The target is pyridoxamine 5'-phosphate oxidase from Actinomycetes.

Target sequence: MTDEEVRAFLTDQMTVNCATAGRNGRPHLVSLWYVSVGDELHGWTYARSQKARNLERDPRATLLVEDGVQYHELRGVMMECDVEFVRGDELIELAVSLFARYAGTGPEVREMIEKQAPKRVGLRFRPTRIVSWDHRKLGGVY

Starting minibinder sequence: QPMSEELLEKAEKIKEMHAAIKENGDDGSDPDDGLEMVENAFLDVIEENPENREEILSMFIAMINS

Computed backbone of the complex, before any changes:
């Protein structure tokens, strides 16, 4: 994919697979919601989640977004990322942008975000390496 | 548009799963990625049902605040 195609793909997708370094080097892998902001992906998670504890120890994540069912339709983006934690008022605004994408931005949503914020941490994923593929460009050549 | 009975039942099942995970959590336990996965499943229901978004969102907010 071109850089423009990667940005469009990441904007259209909703969840990302997030790999973090667990204890003894075992990868921890779960999905989470995200929003694209500039060249970054943003999300939030429970502050005591396994992924958050892994990132406190080693602030590196590998992200994967993919779609397609048949081999010739497969596409995806893999990103090696540095991760920054977001707390306080900045966390509130990150979560507002995240919910605006999927659910809305009304006062009820903001109130819920404010109630949840003490239990959560924001994640800013900054890609350091990007690899992408789009099998639809192969014209049926595997 | 009114929510279908099937959609209401799906939302209630997800709410019950969320409550069960909360209740079965260990005292002083580490954060539970399971809660987050169930919450994300509820948000997927909102996205899949735009005609009922406001009502499903209200159910989600009530669940997460409970």
């Amino acid at each position: 994919m071109t850089d423009e195609e990667v940005r469009a793909f990441l904007t259209d997708q909703m969840t990302v697979n997030c790999a973090t370094a667990g204890r003894n080097g075992r990868p921890h892998l779960v999905s989470l919601w995200y929003v694209s902001v500039g060249d970054e992906l943003h999300g939030w998670t429970y502050a005591r989640s396994q992924k958050a504890r892994n990132l406190e120890r080693d602030p590196r994540a590998t992200l994967l977004v993919e779609d397609g069912v048949q081999y010739h339709e497969l596409r995806g983006v893999m990103m090696e990322c540095d991760v920054e934690f977001v707390r306080g008022d900045e966390l509130i605004e990150l979560a507002v942008s995240l919910f605006a994408r999927y659910a809305g931005t009304g006062p009820e949503v903001r109130e819920m975000i404010e109630k949840q914020a003490p239990k959560r941490v924001g994640l800013r994923f900054r890609p350091t390496r990007i690899v992408s593929w789009d099998h639809r460009k192969l014209g049926g050549v595997y | 548009q009114p929510m279908s009975e099937e959609l209401l039942e799906k939302a209630e099942k997800i709410k019950e799963m969320h409550a069960a995970i909360k209740e079965n959590g260990d005292d002083g336990s580490d954060p539970d990625d399971g809660l987050e996965m169930v919450e994300n499943a509820f948000l997927d229901v909102i996205e899949e049902n735009p005609e009922n978004r406001e009502e499903i969102l209200s159910m989600f907010i009530a669940m997460i605040n409970s």

All structures and binding effects here were computed rather than measured, and may be mistaken.

## Round 1: Position 40

N40M replaced a polar residue in the binder's second helix that lay against target W33. Predicted binding was stronger, and the variant became the incumbent, the design to beat. Methionine kept that contact and also reached target T15, S31 and L32, while binder E36 gained a hydrogen bond to the backbone of target Y46. The longer, nonpolar side chain probably covered this strand surface better than an amide could.

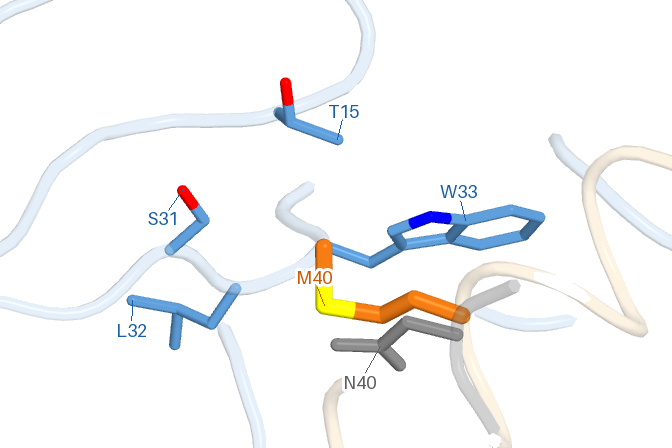
N40M beside target T15, S31, L32 and W33, with the old side chain in gray, the new in orange and target residues in blue. Only one of the repeated predictions is pictured each time, with dashes for its possible hydrogen bonds; the text counts only contacts that most of the models share.

## Round 2: Positions 30, 36 and 43

In D30A/E36R/L43I, loop residue D30 had hydrogen-bonded to the backbone of target Q50. E36 had hydrogen-bonded to target T45 and Y46 and formed a salt bridge with K51, and L43 had touched target W33 and F99. The result was a large predicted loss, and the incumbent stayed. No reliable complex emerged. Placing arginine near the positive K51 was a plausible cause, although its effect was not isolated.

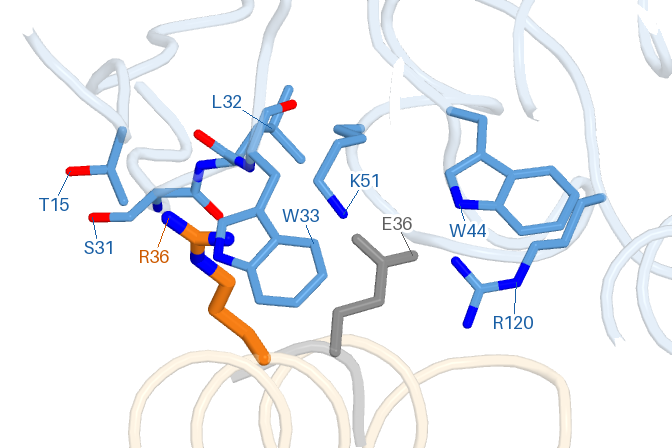
E36R with nearby target residues, including W44, K51 and R120.

## Round 3: Positions 32, 53 and 57

D32S/R53P/L57F changed one residue in the second helix and two in the third. D32 had rested on target Y46 and S49, binder R53 had grazed target A103, and L57 had touched target V109. The combination was predicted to impair binding and was dropped.

Serine kept the same partners, proline met A103, and phenylalanine reached target F99, Y102, A103 and G104. However, binder D30 lost target Q50, and L43 lost F99. The bulky ring may have displaced its neighbors, or proline may have strained the helix.

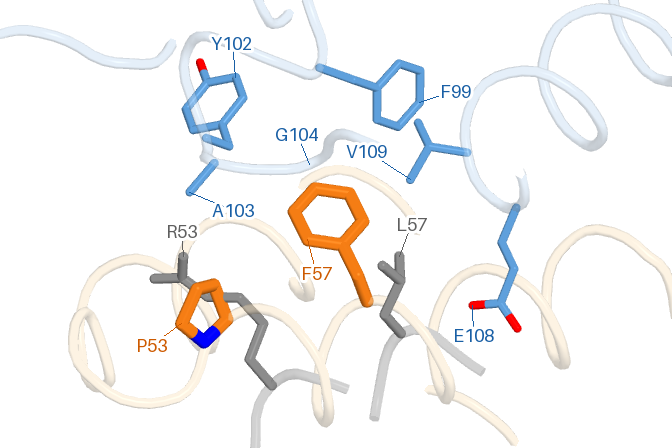
L57F and R53P near target F99, Y102, A103, G104 and V109.

## Round 4: Positions 33 and 39

D33N/E39D altered two acids in the second helix. D33 had formed a salt bridge with target K51, hydrogen-bonded to H28 and the Q50 backbone, and touched V30. E39 had paired with target R120 and hydrogen-bonded to Y46. Predicted binding was much weaker, so the incumbent remained. The variant could not be placed with confidence. Removing one charge and shortening the reach of the other could have undermined both salt bridges.

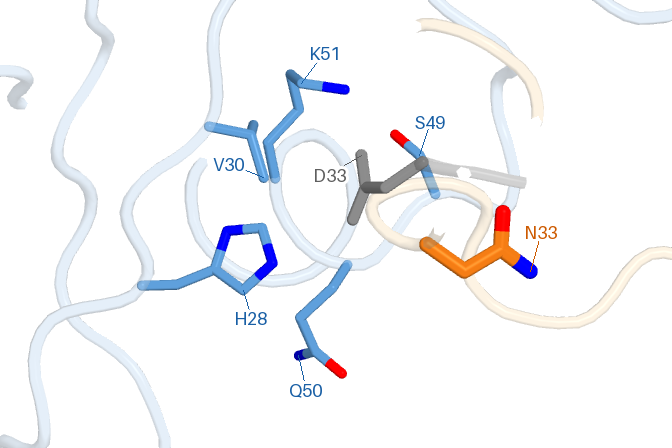
D33N laid onto the incumbent's pose, near target H28, V30, Q50 and K51.

## Round 5: Positions 33, 43 and 60

D33E/L43I/F60Y lengthened the acid facing target K51, reshaped the leucine on target W33 and F99, and added a hydroxyl to the third-helix ring on F99. Together they gave a predicted gain and became the incumbent.

E33 preserved the salt bridge, touched target H28 and S49, and hydrogen-bonded to the backbones of Q50 and K51. I43 sat against target M14 and W33, while Y60 stayed on F99. Elsewhere, binder I46 met target A103 and I61 met V109. Retaining each side chain's character while adjusting its fit may have helped, but no mutation could be credited alone. L43I, also present in round 2, was evidently tolerable in this setting.

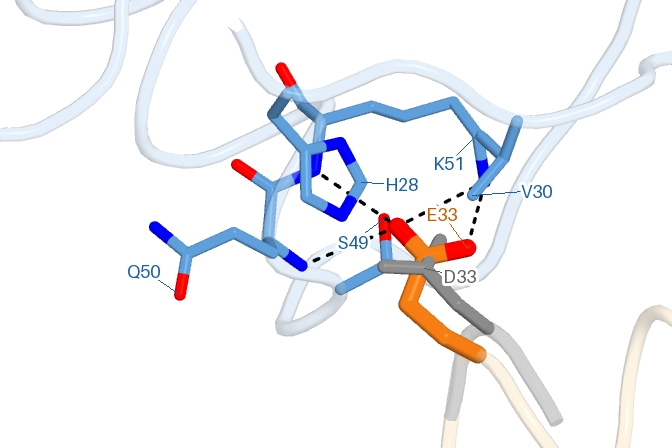
D33E beside target H28, S49, Q50 and K51.

## Round 6: Position 32

D32M put a nonpolar chain in place of the aspartate on target Y46 and S49. Predicted binding was essentially unchanged, and D32 stayed. Methionine kept both partners and added target R48, suggesting that neither negative charge nor extra contact mattered much here.

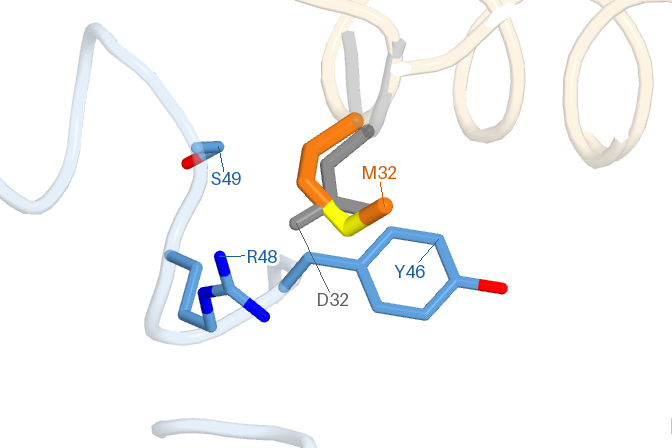
D32M beside target Y46, R48 and S49.

## Round 7: Position 65

N65L changed a residue near the end of the third helix that only brushed target M112, K115 and Q116. It was predicted to boost binding and was carried forward. Leucine settled against M112 and K115. The likely benefit was hydrophobic contact with the methionine and the hydrocarbon stem of the lysine, which a polar asparagine supplies poorly.

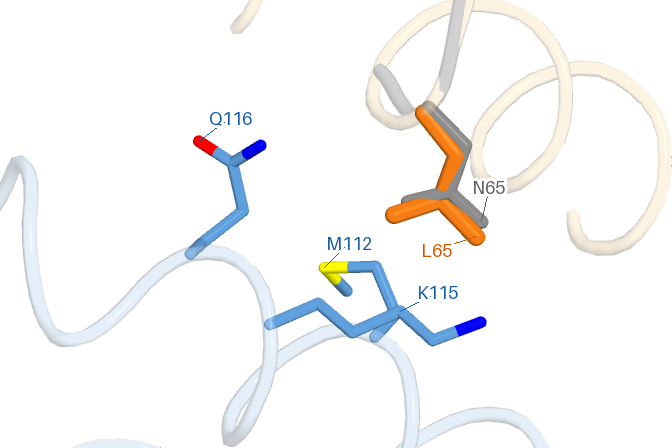
N65L near target M112, K115 and Q116.

## Round 8: Positions 15, 32 and 47

In K15Q/D32S/E47Y, first-helix K15 had no lasting target contact, D32 lay on target Y46 and S49, and second-helix E47 skimmed target Y102. Predicted binding was stronger, and all three mutations entered the incumbent.

Y47 now lay against target M14 and Y102. Q15 remained out of contact and S32 kept the same partners, while binder D30 lost its salt bridge to target R53. An aromatic ring on a methionine and tyrosine surface offered a reasonable explanation, though it was not tested alone.

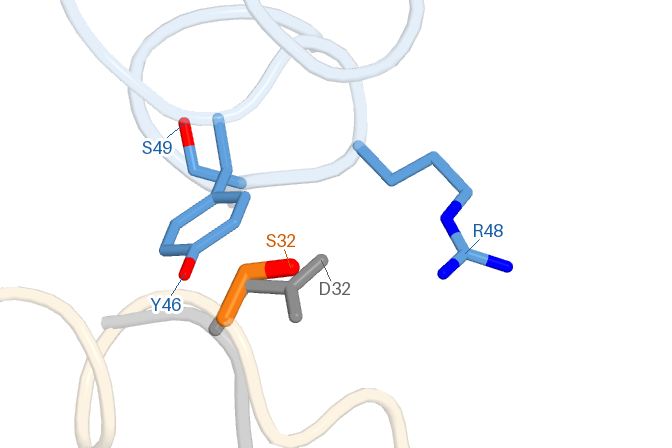
D32S beside target Y46, R48 and S49.

## Round 9: Positions 33 and 57

E33K/L57D reversed the charge paired with target K51 and put an acid in place of the leucine touching target A103, G104 and V109. The pair was predicted to diminish binding sharply and was discarded. No dependable binding arrangement was found. Lysine could have repelled K51, and aspartate would be costly to bury on a nonpolar patch, so either might have been responsible.

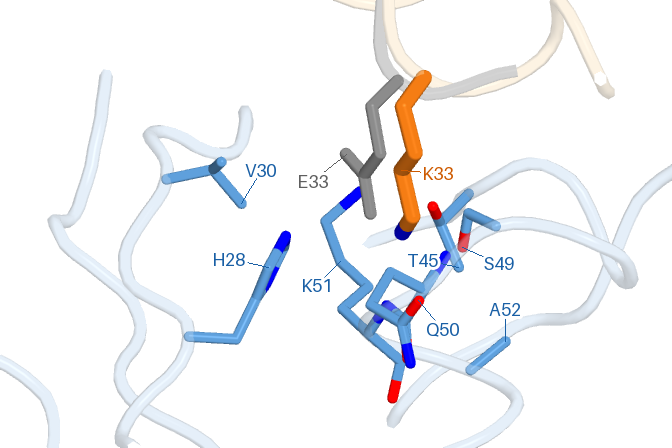
E33K laid onto the incumbent's pose, near target H28, S49, Q50 and K51.

## Round 10: Positions 32 and 47

S32L/Y47H replaced the serine on target Y46 and S49 and the tyrosine on target M14 and Y102. Predicted binding held about level, leaving the incumbent in place. Leucine added target R48, histidine retained only M14, and binder E33 picked up target V30. Both sites may have been tolerant, or opposing effects may have cancelled.

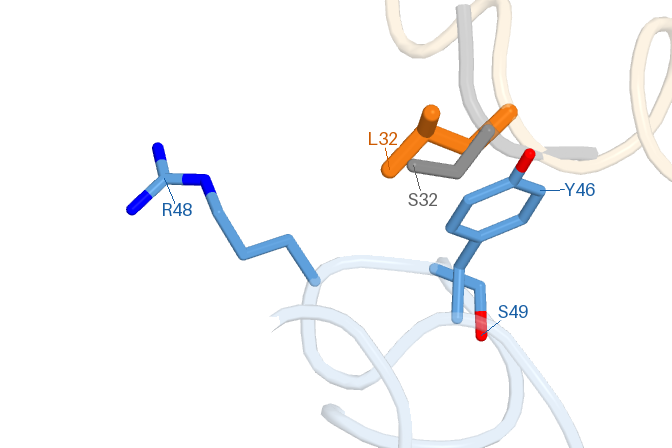
S32L beside target Y46, R48 and S49.

## Round 11: Positions 36, 39 and 65

E36D/E39Y/L65G changed the glutamate engaging target T45, Y46 and K51, the glutamate engaging target Y46 and R120, and the leucine on target M112 and K115. A large predicted loss followed, and none was kept. The complex had no trustworthy structure to inspect. Aspartate shortened one acid, tyrosine removed the other, and glycine gave up a hydrophobic side chain, so several supports probably weakened at once.

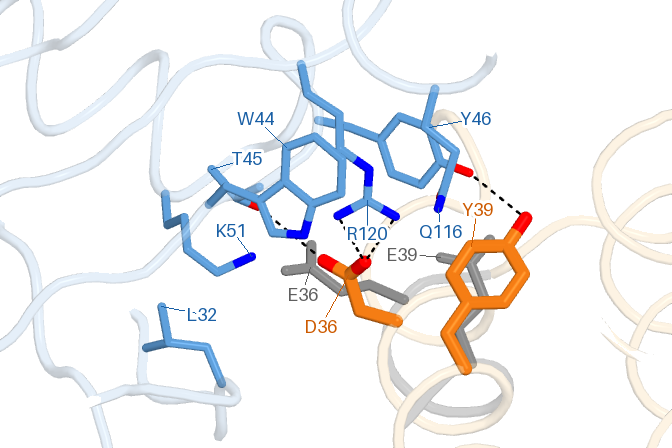
E36D and E39Y near target T45, Y46, K51 and R120.

## Round 12: Position 28

G28E added an acid at a binder loop position with no consistent target contact. It made no appreciable difference to predicted binding and was not adopted. The glutamate found no partner either, which probably explained why the charge brought nothing.

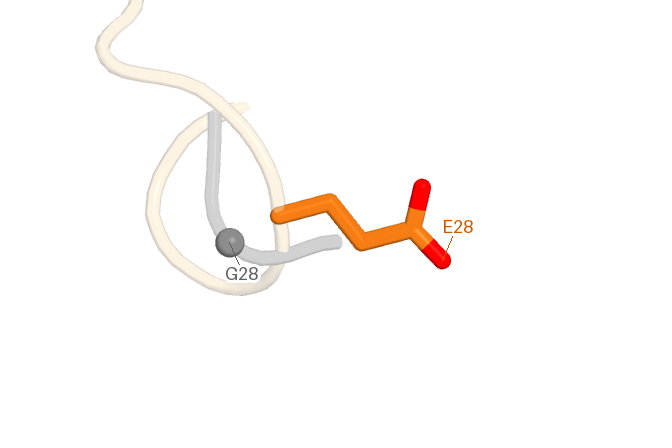
G28E, with no target residue close enough to be drawn.

## Round 13: Positions 30, 32 and 47

D30K/S32L/Y47H combined the mutations of round 10 with a charge reversal at D30, which by then formed a salt bridge with target R48. Predicted binding stayed about the same, as did the incumbent. K30 had no stable partner, L32 again added R48, and H47 this time touched only target Y102. The loop's salt bridge, whose partner had already shifted, appeared dispensable.

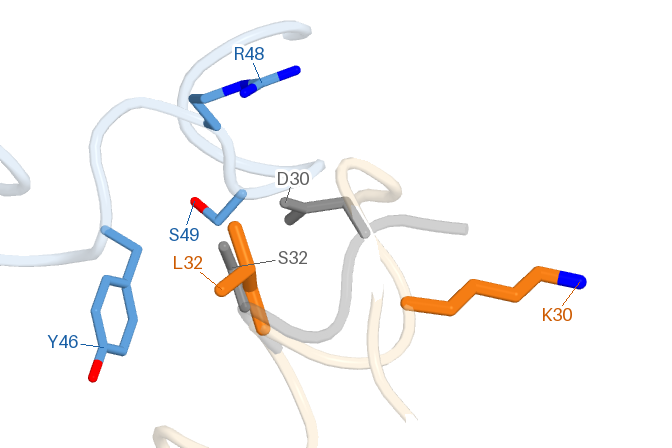
S32L and D30K near target Y46, R48 and S49.

## Round 14: Position 37

M37R replaced a second-helix methionine that did not regularly touch the target. The predicted effect was negligible, and M37 was retained. Arginine also stayed clear of the target, a likely reason for the tolerance. Binder I43 gained contact with target Y102 without evident benefit.

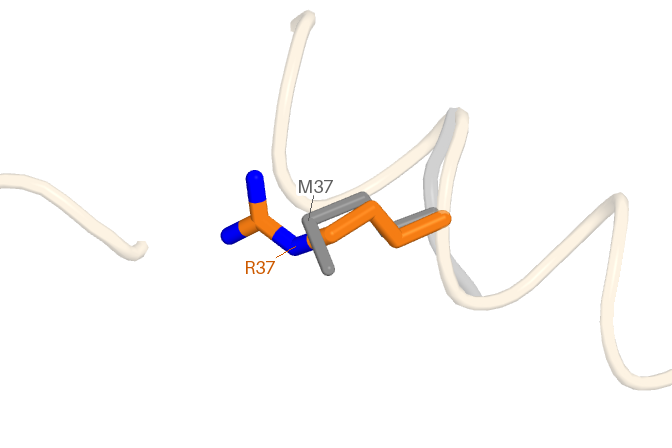
M37R, with no target residue near enough to be shown.

## Round 15: Positions 14 and 44

I14L/D44A changed a first-helix isoleucine without sustained target contact and a second-helix aspartate that grazed target M14. The pair was predicted to improve binding and became the incumbent.

A44 rested on M14, while binder L14 remained out of contact. Binder I43 gained target Y102, but Y47 lost M14 and L57 lost target G104. Removing a charge beside methionine may have helped, as may alanine's preference for helices, although I14L could also have contributed.

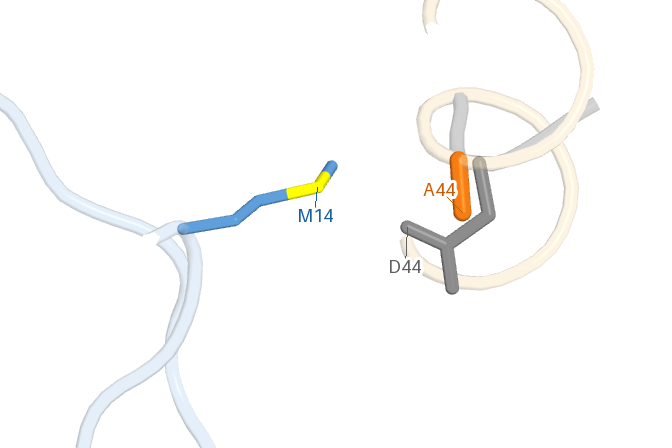
D44A beside target M14.

## Round 16: Positions 10, 12 and 37

K10E/E12Q/M37R altered two first-helix residues and one in the second, none in steady contact with the target. Predicted binding was little changed, and the incumbent stood. The new side chains found no lasting partners, and binder A44 lost target M14, suggesting that this contact was not essential in itself.

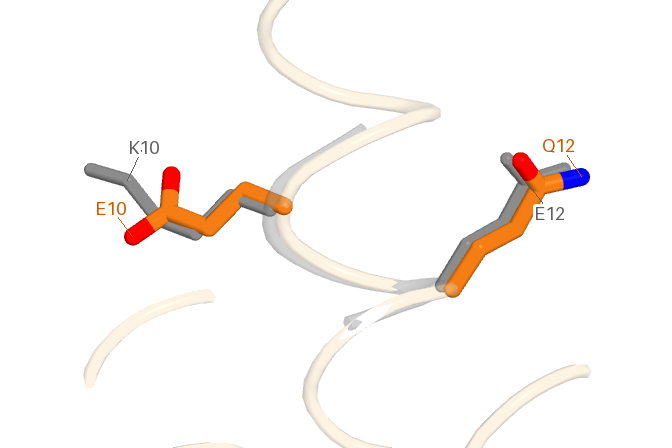
K10E and E12Q, with no target residue close enough to be drawn.

## The final design

The best design came from round 15 and carried I14L/K15Q/D32S/D33E/N40M/L43I/D44A/E47Y/F60Y/N65L. Its predicted binding was far stronger than that of the start, and its interface was modelled with confidence.

Final sequence: QPMSEELLEKAEKLQEMHAAIKENGDDGSDPSEGLEMVEMAFIAVIYENPENREEILSMYIAMILS

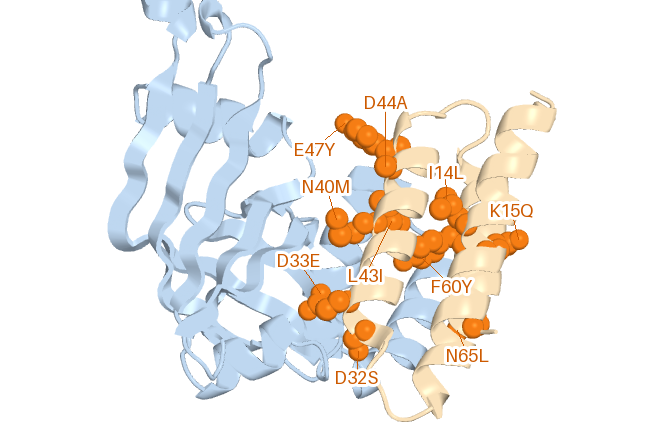
The final complex, with the target in pale blue, the binder in pale orange and side chains that differ from the start as orange spheres.

## What the target wants

The predictions favored acids along the binder's second helix: E33 and E36 facing target K51, and E39 facing target R120 and Y46. Every variant that neutralized, reversed or shortened any of these suffered a large predicted loss, though always with other mutations present.

Beyond these acids, the predictions favored hydrophobic coverage. The clearest evidence came from single mutations, with M40 on target S31, L32 and W33, and L65 on target M112 and K115. Less directly, they supported I43, a small uncharged A44 and an aromatic residue at 47 around target M14 and Y102. Binder L57, Y60, I61 and I64 completed the modelled cover over target F99, A103, V109 and M112.

Binder positions 28, 30, 32 and 37 appeared to allow more freedom. The changes to avoid were disruption of the three acids and, more tentatively, an acid or bulky ring at 57, proline at 53 and glycine at 65.